# Computational notebook: an antibody Fv on a hydrophobic target face

The surface under study is mostly greasy. Leucines on the target's helices sit beside hydrophobic residues from its loops and one strand, and a few polar side chains and exposed backbone groups lie at the edge. The binder covers this face mainly with its heavy chain.

The target is a DUF3368 domain-containing protein from Cyanophyceae, and the binder is an antibody Fv, a paired heavy-chain and light-chain variable domain. Both the structures and the verdicts in these notes are computed: predicted interface scores decide which design ranks higher, and no affinity has been measured. Residues are numbered sequentially along each chain, not by an antibody scheme.

Target sequence: MLIKRVIINSSPLIVLFKSKQTDLLPQLFDEILVPGAVWDEVTAGRKNDVAATGLMKVSWAQRIEMTEISPEVLAWDLGKGESAVLGLALKKPGFAVIIDDRAARRCAQSFGVVTMLF

Starting binder sequence: VH: QVQLVQSGAEVKKPGASVKVSCKASGYDLYYNPSTWVRQAPGQGLEWMGWILAAFGLINYAQRLQGRVTMTTDTSTSTAYMELRSLRSDDTAVYYCARLILGLRGRIRRYFDPWGQGTLVTVSS VL: DIQMTQSPSSLSASVGDRVTITCRASQSVSDKLNWYQQKPGKAPKLLISAADDLQSGVPSRFSGSGSGTDFTLTISSLQPDDFATYYCQQLIDLKATFGQGTKLEIK

Predicted structure:
Amino acid sequence: MLIKRVIINSSPLIVLFKSKQTDLLPQLFDEILVPGAVWDEVTAGRKNDVAATGLMKVSWAQRIEMTEISPEVLAWDLGKGESAVLGLALKKPGFAVIIDDRAARRCAQSFGVVTMLF
Amino acid sequence: QVQLVQSGAEVKKPGASVKVSCKASGYDLYYNPSTWVRQAPGQGLEWMGWILAAFGLINYAQRLQGRVTMTTDTSTSTAYMELRSLRSDDTAVYYCARLILGLRGRIRRYFDPWGQGTLVTVSS
Amino acid sequence: DIQMTQSPSSLSASVGDRVTITCRASQSVSDKLNWYQQKPGKAPKLLISAADDLQSGVPSRFSGSGSGTDFTLTISSLQPDDFATYYCQQLIDLKATFGQGTKLEIK
């Protein structure tokens, strides 16, 4: 069964923009959530950074603000974006996460959050 | 030059398995899905499924679910399709193709290019 | 699964004829409909994507039209190179299905 709803972290998103492969995301997925922390990290780049300018232009990315992150996620001492992705995933049943960091993937697995290869 | 080159013809007995290879050149297999289509002699085209290494996504045709396995080896830029428990009605030419998922202006989804085809003959 | 039905299954025509081939989907596929040409012993070749978008290098005598469930491939003036089998294909749900094919033969 194909996964249709995803939450994506900074690194995969930046790689997709720089490789000119972001069209895959709306072609494969119906909902693509980007936590505010991830959004801010991606868009903090220089004005001609393709990922920074690209994220602001696409219609398929949904920015989601996180007001709190579960202490169980915070105990893993992950990066800010990764903590936001996993915190959001715990509140959103049916969403998979697109993350490439090994510790973040282990954290997701420990909570039964579906992770996608990247 | 974008192209797909498939492994050679195979003759198999019923109950055996076959694994067809498809070497891609001119594009990155990791970001481009590989799709498989077969054609029995004198018959039409039957879609078998596709695989995308990015995100680890696989979609098999329902008729073949449980008998087919699709894999990729991105280090060799090669896609594979394995069909198990072969029957005589699995005799066909097996094609690989690149699935284009385009979004510029309009959504465009199609197969291009195609491999040259691999004849698999299943006979007792 | 979405079923694609082509009509006719075969036809004979002369060089210079105008030929139309139809394809009907069992449910709406929007404009996610492609046309392929296949000659004996060869892989299929893409002619038209997105119902009406002619691929680079395909002669302008080929055209496509339609949306939803009913689609047409037209060859305005048939040439000797056009004798082949034609397939429609839908990809709205990324579970490709093909029509059964239309064999175009010389009269």

In the starting model, heavy-chain F55 in CDR-H2 sits at the centre. It lies against target L16, L24, L25, L28, I98 and F118, and its backbone hydrogen-bonds with the backbone of target L117. Nearby, heavy-chain L57 rests on target L28 and M116, while heavy-chain W50 and N59 both touch target L2. Heavy-chain Y31 in CDR-H1 covers target L16, S19, Q21 and L24. In CDR-H3, heavy-chain L101 and L103 meet the target stretch from D23 to L28, and heavy-chain G102 and R109 hydrogen-bond to target Q27.

Each design below changes the template, meaning the best-ranked design so far. The starting binder is the first template.

## Heavy-chain F55V

Carrying heavy-chain F55V, the binder is predicted to form an interaction with the target that is far weaker than that of the template. The template is unchanged.

Phenylalanine here fills a hydrophobic patch made by target L16, L24, L25, L28, I98 and F118. With valine, the model no longer settles on a trustworthy placement, so there are no new contacts to read. A likely reason is size: valine is also greasy, but it is much smaller and has no aromatic ring to cover the patch.

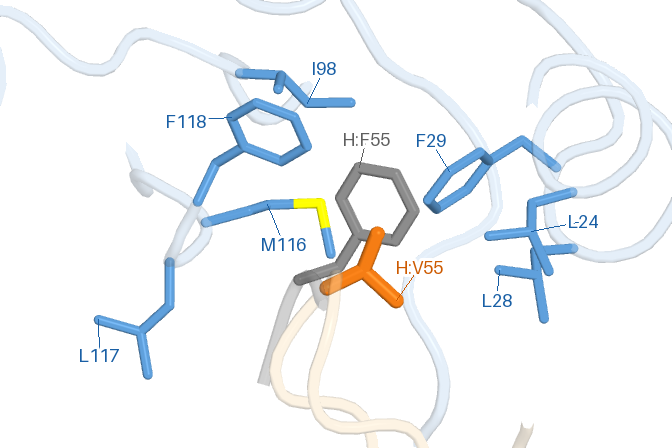
Close-up of heavy-chain F55V laid onto the earlier design's pose, with the old side chain gray, the new one orange, and target residues including L24, L28, I98 and F118 blue. In every panel, a dashed line is a polar contact in that particular model; a bond that most other predictions lack is treated as absent in the text.

## Light-chain K32F

What happens to binding with light-chain K32F is that it is predicted to go down sharply. The template stays as it is.

K32 sits in CDR-L1 and has no steady contact with the target in the template. The swap replaces a long, positively charged side chain with an aromatic one, and the predicted placement becomes unreliable. Since the lysine was not holding any target residue, the contacts do not explain the loss.

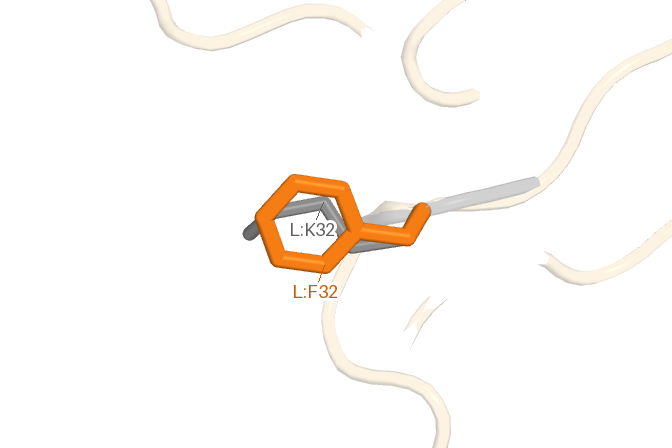
Close-up of light-chain K32F laid onto the earlier design's pose, with no target residue close enough to be drawn.

## Light-chain D93N

In silico, the light-chain D93N variant's affinity declines greatly relative to the template, which is kept.

D93 is in CDR-L3, and it too has no steady target contact beforehand. Asparagine is close to aspartate in size but lacks its negative charge. The model again gives no dependable placement, and the contacts offer no explanation for so large a drop from so small a change.

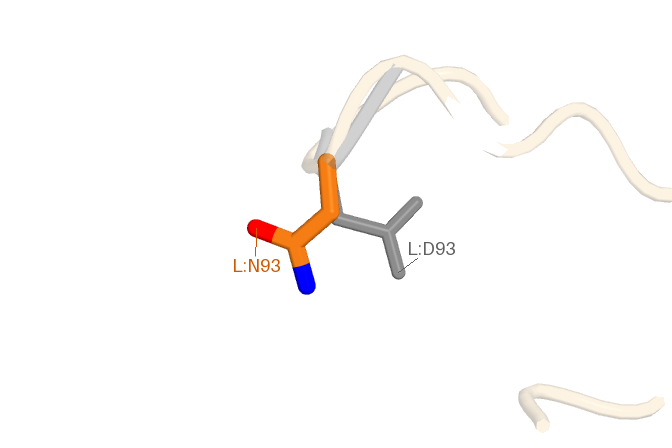
Close-up of light-chain D93N laid onto the earlier design's pose, with no target residue close enough to be drawn.

## Heavy-chain A54V with light-chain L91M

Carrying heavy-chain A54V and light-chain L91M together, the binder is predicted to form an interaction with the target that is stronger than that of the template. Both swaps are carried forward.

Position 54 is next to F55 in CDR-H2. The alanine there only grazes target L117, whereas the valine rests against target F118. Light-chain position 91, in CDR-L3, has no steady target contact before or after. Elsewhere, heavy-chain Y31 gains a hydrogen bond to target S19, and heavy-chain L57 shifts from target L28 to F29. The extra greasy surface of valine plausibly helps beside F118, but the swaps are tested only as a pair, so neither can claim the gain.

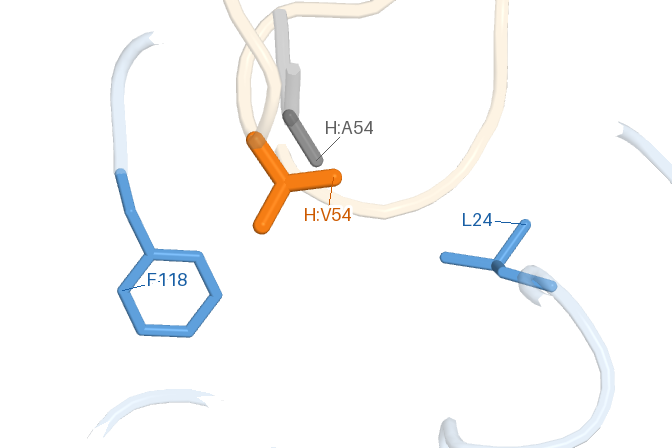
Close-up of heavy-chain A54V, with target L24 and F118 drawn.

## Heavy-chain Y31R

What happens to binding with heavy-chain Y31R is that it is predicted to fall steeply. The template, now with V54 and light-chain M91, is kept.

Y31 in CDR-H1 hydrogen-bonds to target S19 and lies against target S19, Q21 and L24. An aromatic side chain with a hydroxyl group suits this mixed patch, where polar residues sit beside a leucine. Arginine is long and positively charged, and with it the model finds no placement worth trusting. The loss may reflect the missing aromatic surface, the added charge, or both.

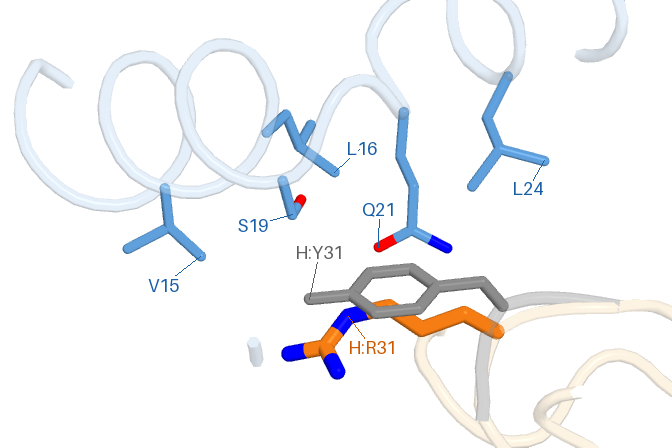
Close-up of heavy-chain Y31R, with target V15, L16, S19, Q21 and L24 drawn.

## Heavy-chain R108F

In silico, the heavy-chain R108F variant's affinity is about on par with the template's. The swap is not carried forward.

R108 sits in CDR-H3 with no steady target contact. Phenylalanine at this position gains a hydrogen bond to target Q27, but through its backbone, not its new ring. Heavy-chain G102 also gains a backbone hydrogen bond to Q27, and L57 and L103 pick up target L28 and D23. Against that, heavy-chain Y31 loses its hydrogen bond to target S19, and light-chain L94 loses its contact with target L2. These gains and losses may roughly cancel.

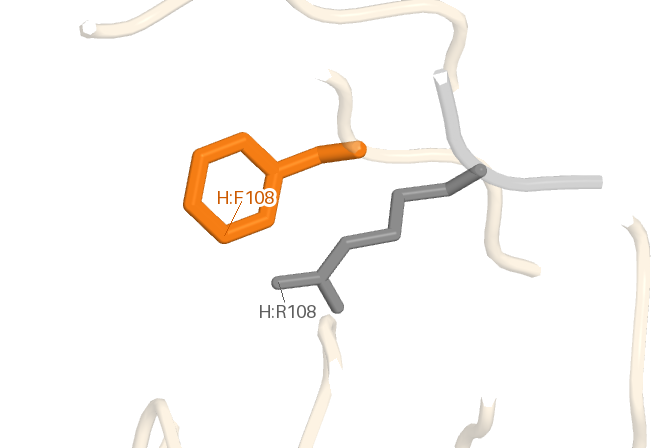
Close-up of heavy-chain R108F, with no target residue close enough to be drawn.

## Heavy-chain F55I

Carrying heavy-chain F55I, the binder is predicted to form an interaction with the target that is far weaker than that of the template, which stays in place.

In this template F55 covers target L16, L24, L28, I98, M116 and F118, and keeps its backbone pairing with L117. Isoleucine is larger than valine and just as greasy, yet the model again loses any reliable placement. The inference is that hydrophobic character alone is not enough here, and that the breadth of an aromatic ring matters.

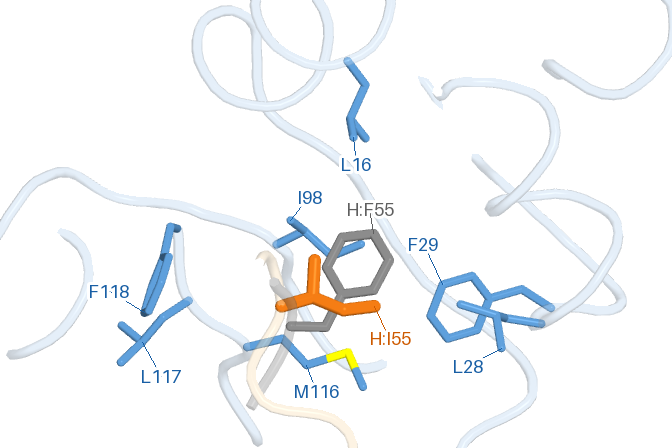
Close-up of heavy-chain F55I, with target L16, L28, F29, I98, M116, L117 and F118 drawn.

## Heavy-chain I107M

What happens to binding with heavy-chain I107M is that it is predicted to go up. The swap joins the template.

I107, in CDR-H3, only grazes target P26 and Q27, while M107 settles firmly against both. Methionine's longer, unbranched side chain probably reaches them better. Around it, heavy-chain G102 and R108 gain backbone hydrogen bonds to Q27, and L103 gains contact with target D23. Some contacts go: heavy-chain Y31 to target S19 by hydrogen bond, heavy-chain L101 to target L28, and light-chain L94 to target L2.

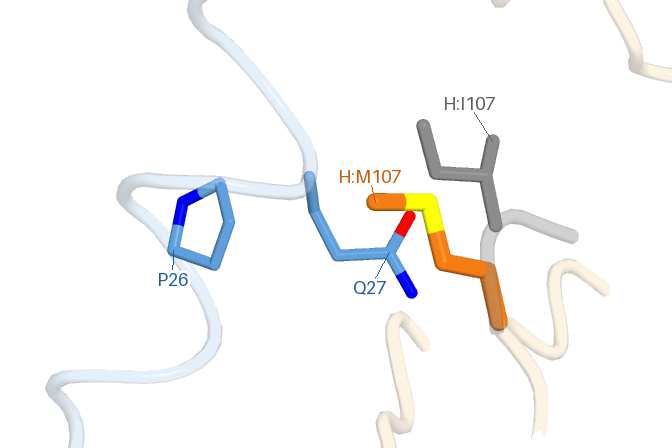
Close-up of heavy-chain I107M, with target P26 and Q27 drawn.

## Heavy-chain F55I, second test

In silico, the heavy-chain F55I variant's affinity, now tested beside M107, declines greatly relative to the template. The phenylalanine stays.

This time the contacts can be compared. F55 reaches target L16, L24, L28, F29, I98, M116 and F118, but I55 keeps only F29 and F118. The backbone pairing with target L117 survives, and heavy-chain L52 gains contact with L24. The backbone link is evidently not sufficient in the model; the likely cost is the hydrophobic surface left uncovered by a smaller side chain.

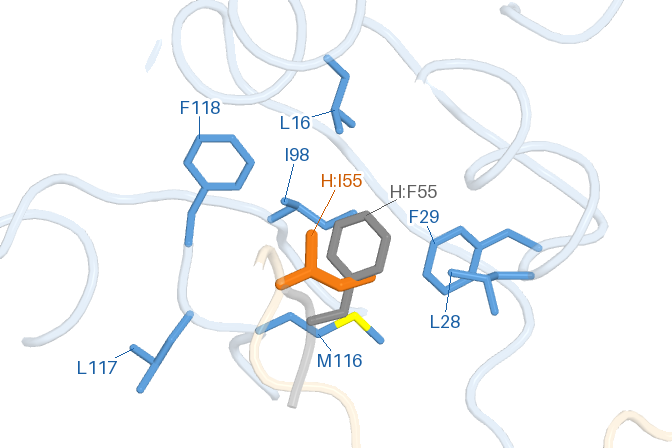
Close-up of heavy-chain F55I, with target L16, L28, F29, I98, M116, L117 and F118 drawn.

## Heavy-chain L57M

Carrying heavy-chain L57M, the binder is predicted to form an interaction with the target that is stronger than that of the template. The swap is carried forward.

L57, in CDR-H2, touches target M1, L28 and M116. M57 keeps L28 and M116 and trades M1 for F29. Methionine is greasy like leucine but more flexible, which may suit this uneven hydrophobic spot. Contacts also appear from heavy-chain W50 to target L2, heavy-chain L101 to L28, and light-chain L94 to L2.

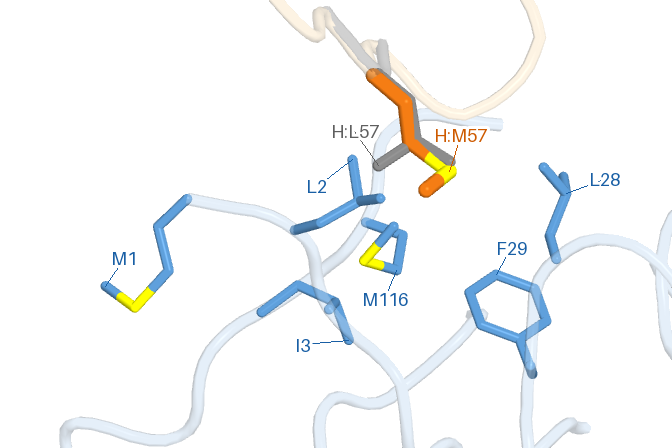
Close-up of heavy-chain L57M, with target M1, L2, I3, L28, F29 and M116 drawn.

## Heavy-chain V54A with heavy-chain N59F

What happens to binding with heavy-chain V54A and N59F together is that it is predicted to go down. The template keeps V54 and N59.

V54 rests on target F118 and pairs with it backbone to backbone. A54 loses both links and only grazes L117. F59 touches target L2, just as N59 did, so its added ring brings no new target contact. Heavy-chain W50 and light-chain L94 both let go of L2, and F55 leaves F29. Losing valine's surface is a plausible part of the decline, but the pair does not separate the two swaps.

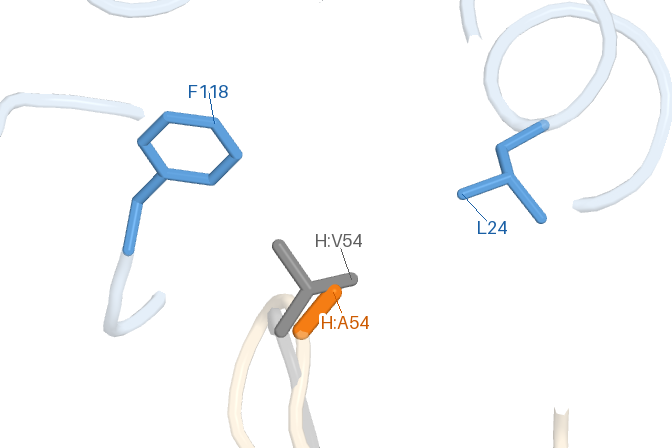
Close-up of heavy-chain V54A, with target L24 and F118 drawn.

## Heavy-chain N59F with heavy-chain L101F

In silico, the affinity of the variant with heavy-chain N59F and L101F declines greatly relative to the template, which is retained.

Both replaced residues keep their partners: position 59 still touches target L2, and position 101 still covers target L24, Q27 and L28. The visible damage is elsewhere. Heavy-chain F55 loses its backbone pairing with target L117, M57 leaves F29, and W50 leaves L2. The bulk of two added rings may disturb the neighbouring loops, but which swap is responsible remains open.

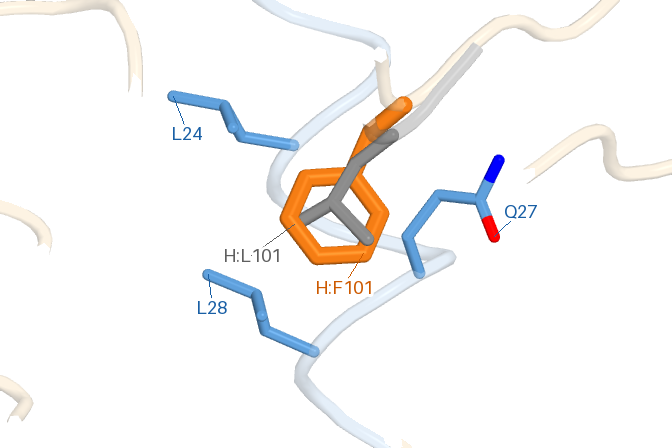
Close-up of heavy-chain L101F, with target L24, Q27 and L28 drawn.

## Heavy-chain F55E

Carrying heavy-chain F55E, the binder is predicted to form an interaction with the target that is far weaker than that of the template. F55 remains.

The phenylalanine is surrounded by target L24, L28, F29, I98 and F118. Glutamate puts a negative charge among these greasy side chains, and the model finds no credible placement. Burying a charge without a partner is a likely reason.

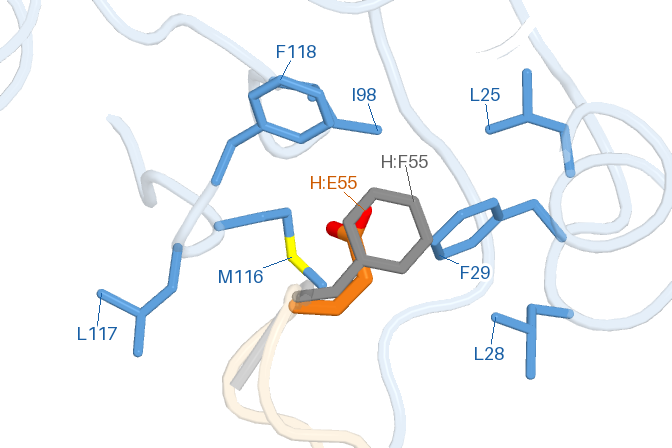
Close-up of heavy-chain F55E laid onto the earlier design's pose, with target L25, L28, F29, I98, M116, L117 and F118 drawn.

## Heavy-chain F55W

What happens to binding with heavy-chain F55W is that it is predicted to drop sharply. The template again keeps F55.

Tryptophan is aromatic and touches more of the target than phenylalanine does, adding L16, L25 and M116. It hydrogen-bonds to the backbone of target L117 through its side chain, replacing the backbone-to-backbone pairing. Light-chain L94 loses target L2, but that seems minor beside the size of the drop. The contacts do not explain this result; tryptophan's greater bulk may carry a cost they do not show.

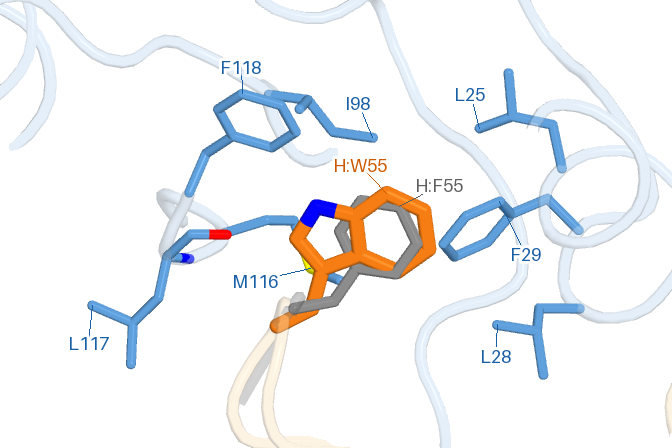
Close-up of heavy-chain F55W, with target L25, L28, F29, I98, M116, L117 and F118 drawn.

## The best-ranked design

The overall best is the template carrying heavy-chain A54V, L57M and I107M with light-chain L91M. It is predicted to bind far more strongly than the starting binder, and its modelled interface is a confident one.

Final binder sequence: VH: QVQLVQSGAEVKKPGASVKVSCKASGYDLYYNPSTWVRQAPGQGLEWMGWILAVFGMINYAQRLQGRVTMTTDTSTSTAYMELRSLRSDDTAVYYCARLILGLRGRMRRYFDPWGQGTLVTVSS VL: DIQMTQSPSSLSASVGDRVTITCRASQSVSDKLNWYQQKPGKAPKLLISAADDLQSGVPSRFSGSGSGTDFTLTISSLQPDDFATYYCQQMIDLKATFGQGTKLEIK

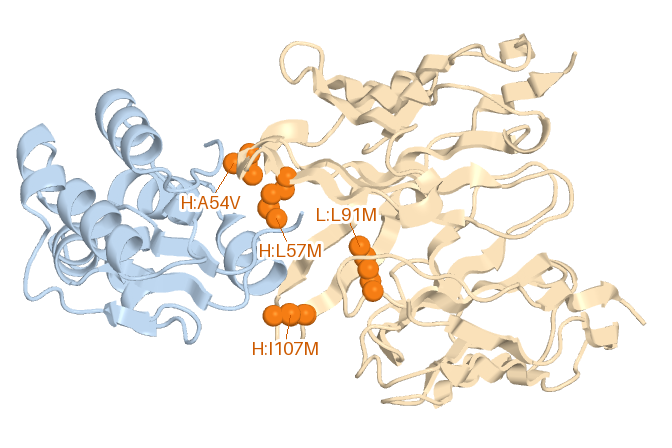
The whole final complex, with the target pale blue, the binder pale orange, and the side chains that differ from the start shown as orange spheres.

## What this target wants from a binder

The predictions favor a heavy-chain CDR-H2 that presents phenylalanine at position 55 to the greasy patch around target L24, L28, I98 and F118. Valine and isoleucine appear too small, glutamate is charged, and tryptophan fails despite its broad contact. Keep phenylalanine there.

Around it, the predictions favor methionine at heavy-chain 57, against target L28, F29 and M116, and methionine at heavy-chain 107, against target P26 and Q27. Each was tested alone. Valine at heavy-chain 54, beside target F118, looks better than alanine, but both comparisons included another swap.

At heavy-chain 31, tyrosine suits the mixed patch of target L16, S19 and Q21, and arginine is best avoided. Target Q27 is met by hydrogen bonds from heavy-chain G102, R108 and R109. At 108 the bond comes from the backbone, which fits with phenylalanine there being tolerated.

Caution is sensible with phenylalanine at heavy-chain 59 and 101, though neither was tested alone. It also applies to light-chain K32 and D93: they make no steady target contact, yet changing either is predicted to be very costly, for reasons the contacts leave unexplained.